The target is the RNA polymerase subunit sigma-70 from Pseudomonadota, possibly a single domain of it.

Target sequence: MTLRKAKTELTDDAHIRLQAAIPALRRYARVLTRDPSQADDLVQDCLERALTRLHQVRGQSDLRAWLFTIAHRLNVNHWRRFRRVVSWGETTPPEPLQEAGQIPHLEWQEVVHAFGRLSDDHRQIMMLVGVEGLQYGVVAEILDLPIGTVMSRLSRARAALHSLVEHEERPTLRRVK

The starting design is a 63-residue, three-helix minibinder: MTFEEFAKKANEIIELAEKGEFEKAYKEYKKLLEEIDKEDGSDEAYYALLALYFLFERFERKR

Structure prediction before any mutation:
């Protein structure tokens, strides 16, 4: 009774912590897949695997890194199959209707567009560090990379973003903003 | 939230960081992230959030 009740209470507490991490998992999946439908599928598959393995995270207060590891591994397998069968989202033309409405502070739409042109690897690592605030060592474990590779990739991702944004904000063409 | 509303808040966050108020900038950024999460934000909204973070954090890195 006591041990089973303790396991049940730990499992229930783990479910609460899992639910708390779902928004972060959805953000990560959307950055990884570039497609809302594929992102939802990745989230669902990740949660299904996580629910069968909740006992592995007993005592962990933040489940994000664990979930991102699962999602990363699932996405890697997914990429291999879809790359051979399905066309690349990176080569898909931009949505033509996204210019609808006001364009008063267009730099942010152009910034978003520029960010979308970064490599998947750059966006992935920037998401884990910037939005999720994870330590480089944790990011290295999630991505199965040496920490030096994480640091150099992030440095290149920052440089790529800043270069793209500076081209979109050229003063000579944007002064009337 | 509309993209115009995002842009206004994002520019305010960058202005805070330019003034050296990095803790305030990060706090407002986290509020914006939570608001977008509640609205089941679009991919574009998350791309904007990521770009925003790396645009304003460079002012802290130059310290």
């Amino acid at each position: 009774m006591t041990l089973r009740k303790a396991k049940t209470e730990l499992t229930d507490d783990a479910h609460i912590r899992l639910q708390a991490a779902i928004p972060a998992l959805r953000r990560y999946a959307r950055v990884l897949t570039r497609d809302p439908s594929q992102a939802d599928d990745l989230v669902q598959d990740c949660l299904e695997r996580a629910l069968t393995r909740l006992h592995q995270v007993r005592g962990q207060s933040d489940l994000r890194a664990w979930l991102f590891t699962i999602a990363h591994r699932l996405n890697v397998n997914h990429w291999r199959r879809f790359r051979r069968v399905v066309s690349w989202g990176e080569t898909t033309p931009p949505e033509p209707l996204q210019e609808a409405g006001q364009i008063p502070h267009l730099e942010w739409q152009e910034v978003v567009h520029a960010f979308g042109r970064l490599s998947d690897d750059h966006r992935q690592i920037m998401m884990l560090v910037g939005v999720e605030g994870l330590q480089y060592g944790v990011v290295a474990e999630i991505l199965d990379l040496p920490i030096g590779t994480v640091m150099s990739r992030l440095s290149r991702a920052r440089a790529a973003l800043h270069s793209l944004v500076e081209h979109e904000e050229r003063p000579t063409l944007r002064r009337v903003k | 939230m509309t993209f115009e509303e995002f842009a206004k808040k994002a520019n305010e966050i960058i202005e805070l960081a330019e003034k050296g108020e990095f803790e305030k900038a990060y706090k407002e950024y986290k509020k914006l992230l939570e608001e977008i999460d509640k609205e089941d934000g679009s991919d574009e909204a998350y791309y904007a959030l990521l770009a925003l973070y790396f645009l304003f954090e460079r002012f802290e890195r130059k310290r």

The site is mostly helical. Target W108 faces binder helix 1, while helix 3 lies along a nonpolar patch that includes target V31, F115, M127 and V131. Target R27, R30 and R158 add positive charge. All structures and binding outcomes here are computed, not measured.

## Round 1

A10G+I14Q+A51M sharply decreases the binder's predicted affinity. Binder A10 and I14 originally rest against target W108, and A51 grazes target V111, F115 and L161. The variant has no reliable pose, so the cause cannot be traced.

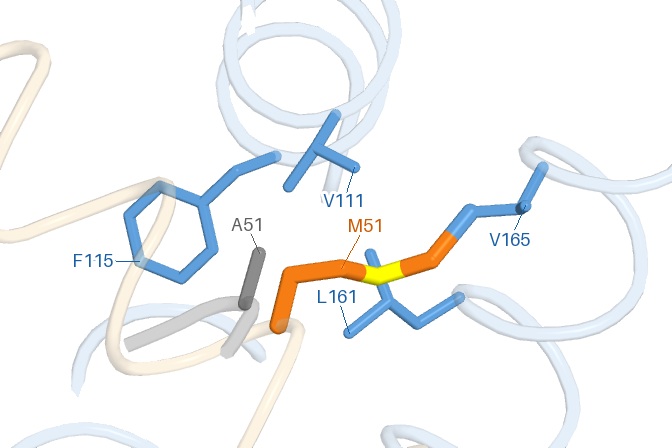
A51M near target V111, F115, L161 and V165, with the old side chain gray, the new one orange and target residues blue. Only one of the repeated predictions is pictured each time, with dashes for its possible hydrogen bonds; the text counts only contacts that most of the models share.

## Round 2

With F6K, the binder is expected to bind less tightly. The phenylalanine lies against target W108, whereas lysine finds no steady partner. The pose shifts and binder D40 loses its salt bridge to target R26, suggesting that the ring helps seat the whole binder.

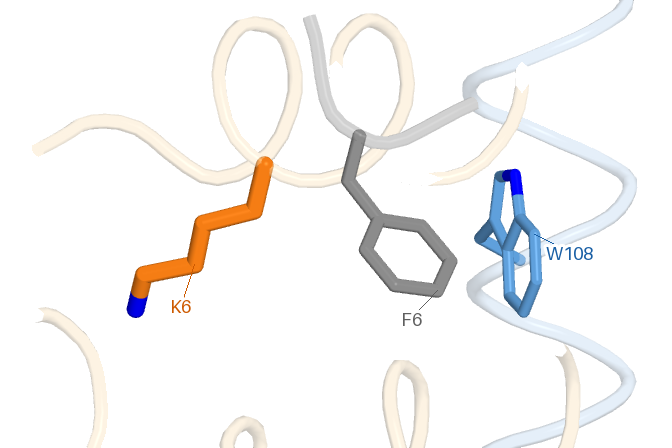
F6K beside target W108.

## Round 3

Per the model, F3L+A7L+D40Y severely impairs recognition. The swaps alter binder F3 and A7, both against target W108, and remove the charge pairing D40 with target R26 and R30. No dependable pose emerges to separate their effects.

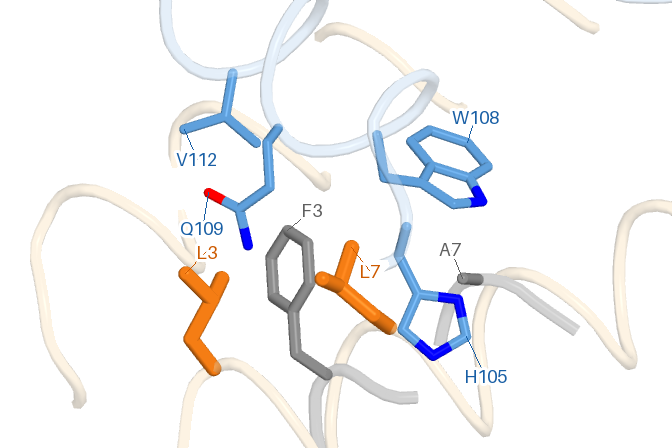
F3L and A7L near target H105, W108, Q109 and V112.

## Round 4

The predicted effect of F6K+N11D+Y46Q is detrimental. Binder D11 keeps the hydrogen bond to target W108, but K6 loses contact with that ring, Q46 leaves target R27, and the pose shifts. F6K is unfavorable alone, so the other swaps remain hard to judge.

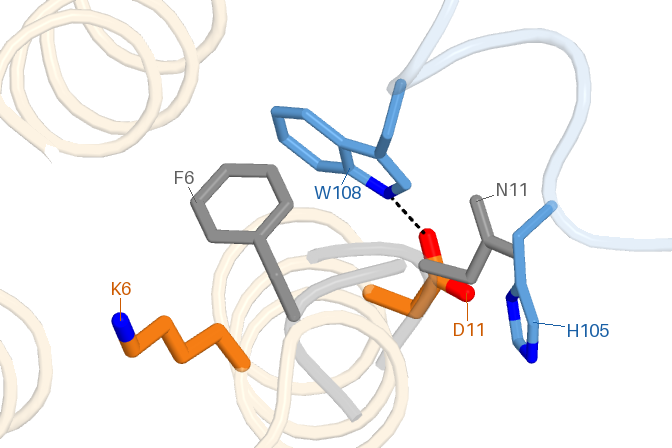
N11D and F6K near target H105 and W108.

## Round 5

Relative to the best design so far, A10Q+K30E+L50S gives a poorer predicted binder. Binder Q10 only brushes target W108, and position 30 makes no steady contact either way. Polar S50 keeps target F115 and M127 but loses V31 and V131. No swap is isolated.

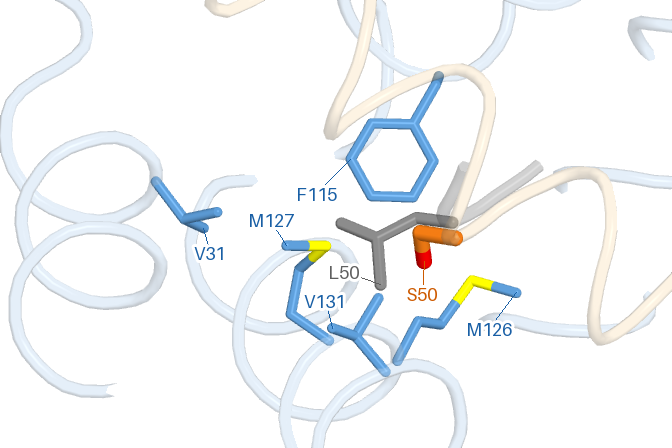
L50S among target V31, F115, M126, M127 and V131.

## Round 6

For F3T+S42Y+F54V, the prediction is greatly reduced binding, with no trustworthy pose. Binder S42 only skims target R30, but F3 covers target W108, Q109 and V112, and F54 covers target M126, G130, L154 and R158. Losing both rings is a plausible cause.

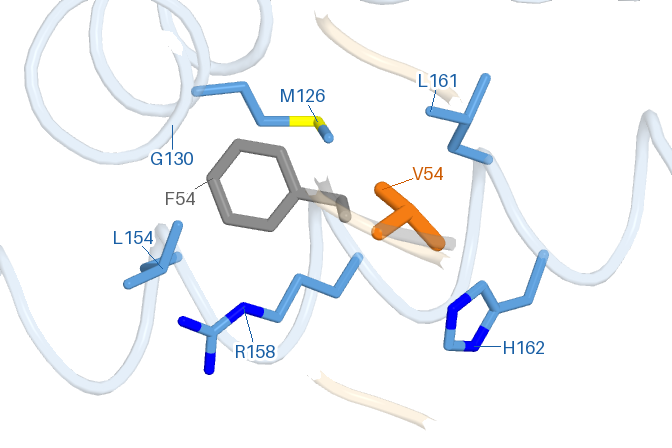
F54V near target M126, G130, L154, R158, L161 and H162.

## Round 7

L50A greatly increases predicted affinity and is carried forward. Leucine touches target V31, F115, M127 and V131, while alanine touches only F115. Binder Y29 gains a hydrogen bond to the backbone of target G130. The smaller side chain may let helix 3 settle more comfortably, despite making fewer contacts.

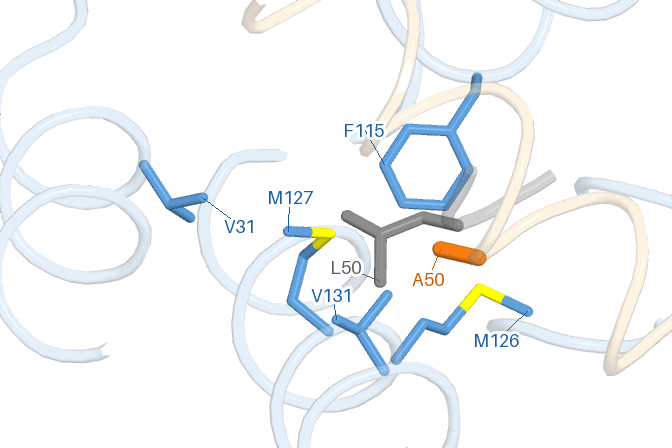
L50A among target V31, F115, M126, M127 and V131.

## Round 8

With Y46F, the binder is expected to bind about as tightly, and the swap is not kept. Either ring lies against target R27, so the hydroxyl appears dispensable.

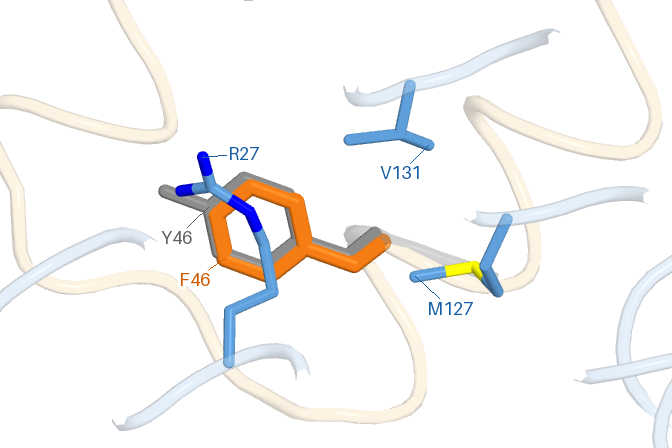
Y46F near target R27, M127 and V131.

## Round 9

Per the model, A50M strongly impairs recognition. Methionine reaches target V31, F115, M127 and V131, just as leucine does. Both fare far worse than alanine, which suggests that bulk here crowds the interface even when it is suitably nonpolar.

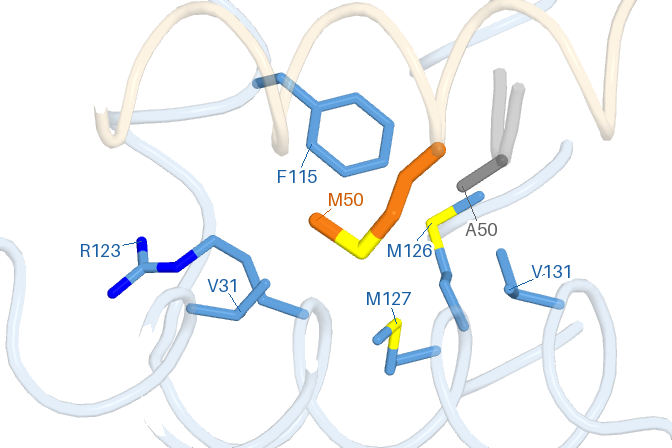
A50M among target V31, F115, R123, M126, M127 and V131.

## Round 10

The predicted effect of E57Y is roughly neutral, and E57 stays. The salt bridge to target R158 gives way to a glancing contact. New packing elsewhere, including binder Y47 on target M127, may offset this and other losses.

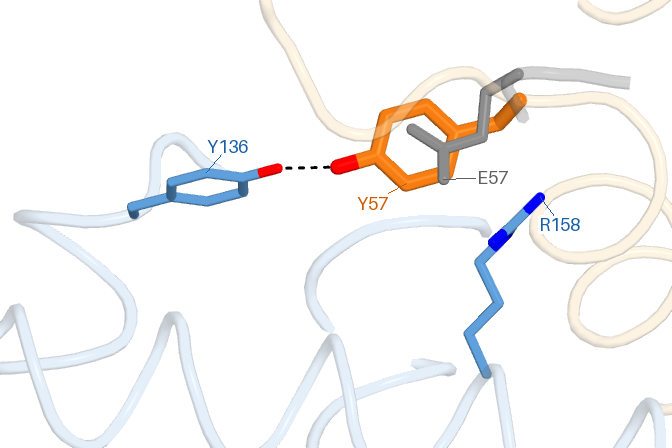
E57Y near target Y136 and R158.

## Round 11

Against the best design so far, E44K+F54K+E57A gives a far poorer predicted binder. Binder position 44 loses target V112, and position 57 loses target R158. In a different pose, K54 abandons the phenylalanine's largely nonpolar niche for target E107 and W108. Together, the swaps also add positive charge opposite an arginine-bearing site, which may contribute.

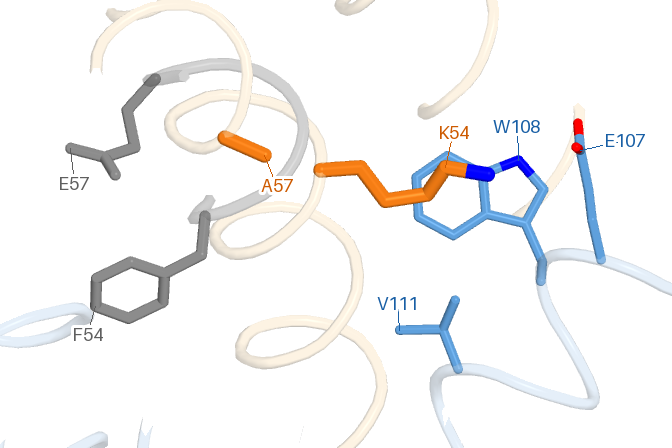
F54K and E57A with target E107, W108 and V111, the old binder overlaid on the new pose.

## Round 12

For I14P+Y46L+E57D, the prediction is much weaker binding. Binder L46 touches target R27 and M127, and D57 still pairs with target R158, but P14 loses target W108 and the pose shifts. Proline may disturb helix 1, although its share of the loss is unknown.

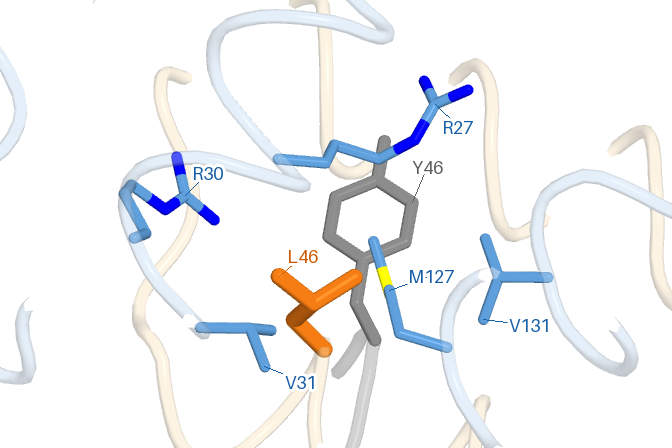
Y46L near target R27, R30, V31, M127 and V131.

## Round 13

F3L+I14E+R58N decreases predicted affinity. Binder L3 retains target W108 and Q109 but no longer reaches H105 or V112. Binder E14 loses target W108, and N58 gives up both the packing on target H162 and the salt bridge to E166. Any of these losses could contribute.

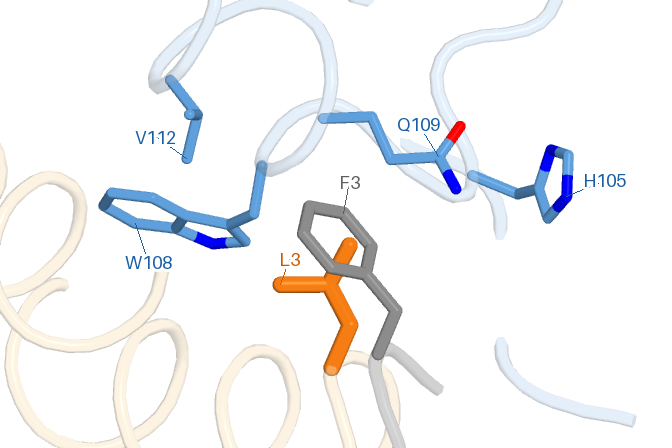
F3L near target H105, W108, Q109 and V112.

## Round 14

With F3E, the binder is expected to bind less tightly. Glutamate keeps none of the ring's contacts with target H105, W108, Q109 and V112. A charged side chain seems a poor substitute for that broad nonpolar cover.

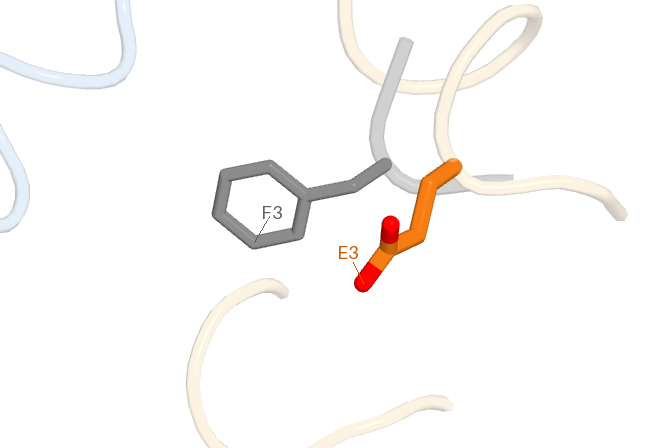
F3E, with the old binder overlaid on the new pose and no target residue close enough to draw.

## Round 15

Per the model, E57D impairs recognition. Both acids form a salt bridge with target R158, so the contacts do not explain the result. Aspartate's lower helix propensity is one possibility, consistent with tyrosine being tolerated.

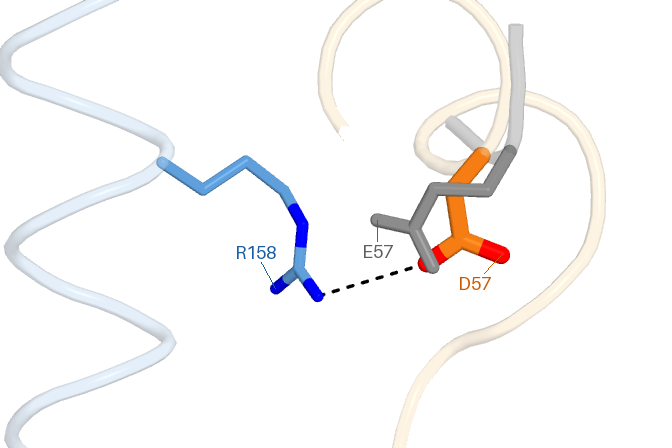
E57D beside target R158.

## Round 16

The predicted effect of Y47I is detrimental. Isoleucine keeps the contact with target F115 and adds V112, so no lost contact accounts for the decline. A flat ring may fit this surface better than a branched side chain.

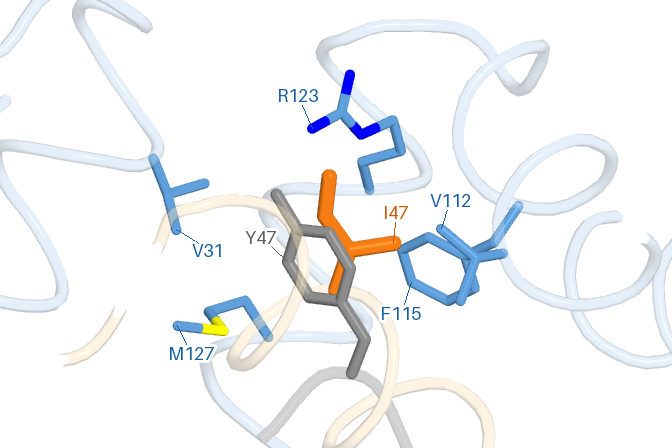
Y47I near target V31, V112, F115, R123 and M127.

## Round 17

Relative to the best design so far, D37E+Y46F+R58Y gives a better predicted binder, and all three swaps are carried forward. Binder E37 preserves the salt bridge to target R27, while F46 touches both R27 and target V131. Binder Y58 keeps target H162 but gives up the salt bridge to E166. Because Y46F alone is about neutral, the gain probably involves the other swaps or the combination.

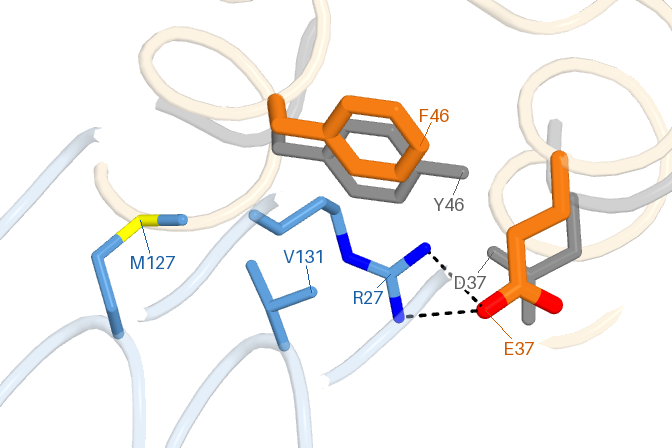
Y46F and D37E near target R27, M127 and V131.

## Round 18

For F6K+D43P+Y47F, the prediction is sharply reduced binding. Binder K6 loses target W108, and P43 still touches target R30 but cannot form the salt bridge. Binder F47 keeps target F115 while trading M127 for V31 and R123. The pose shifts, and the individual effects cannot be separated.

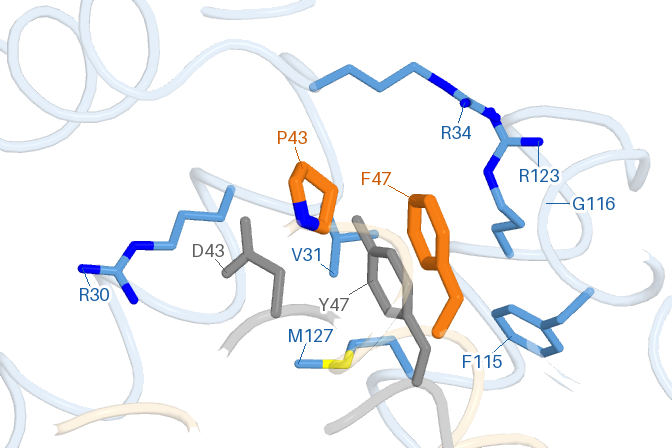
Y47F and D43P near target R30, V31, R34, F115, G116, R123 and M127.

## Round 19

F6K+N11R+L33K greatly decreases predicted affinity. Binder K6 touches target W108 this time, but R11 exchanges the hydrogen bond to W108 for a salt bridge with target E107. Binder K33 hydrogen-bonds to the backbone of target V131, a residue that leucine only grazes. These new polar links apparently cannot offset losses such as binder I14 leaving target W108.

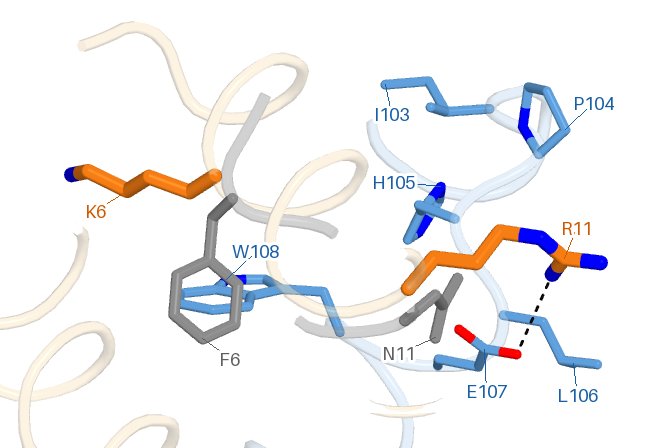
N11R and F6K near target I103, P104, H105, L106, E107 and W108.

## Final design and target preferences

The best design overall is that of round 17, carrying D37E+Y46F+L50A+R58Y. It has a confidently modelled interface and is predicted to bind far better than the start.

Final sequence: MTFEEFAKKANEIIELAEKGEFEKAYKEYKKLLEEIEKEDGSDEAFYALAALYFLFEYFERKR

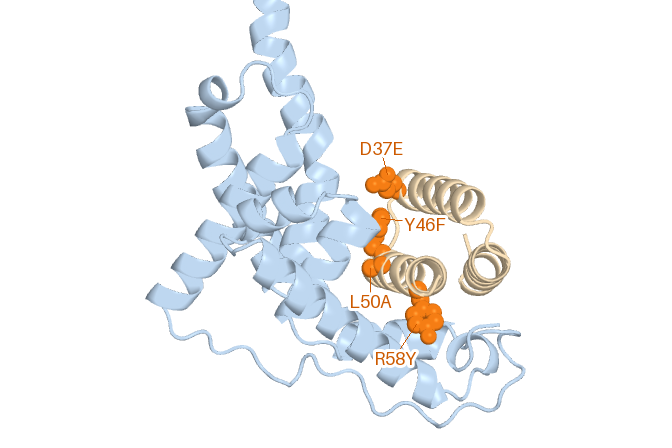
The final complex, with the target pale blue, the binder pale orange and side chains that differ from the start as orange spheres.

The predictions favor a largely nonpolar cradle around target W108, built from binder F3, F6, A7, A10, I14, L52 and L55, with a hydrogen bond from N11. Single swaps argue against replacing the rings at positions 3 and 6 with charged residues.

On helix 3, they favor small, nonpolar alanine at position 50, facing target F115 and M127, and disfavor leucine or methionine there. Tyrosine is preferred to isoleucine at 47, and either tyrosine or phenylalanine suits 46. Binder F54 appears to anchor the region around target M126 and L154, although it is only ever changed alongside other residues. Y58 against target H162 likewise has support only in combination.

At the edges, the favored design pairs binder E37, D43 and E57 with target R27, R30 and R158, respectively. Position 57 tolerates tyrosine but fares worse with aspartate. The predictions also caution, from combined swaps only, against helical prolines and added positive charge. Overall, they favor side chains that fit the available space over those that simply touch more of the target.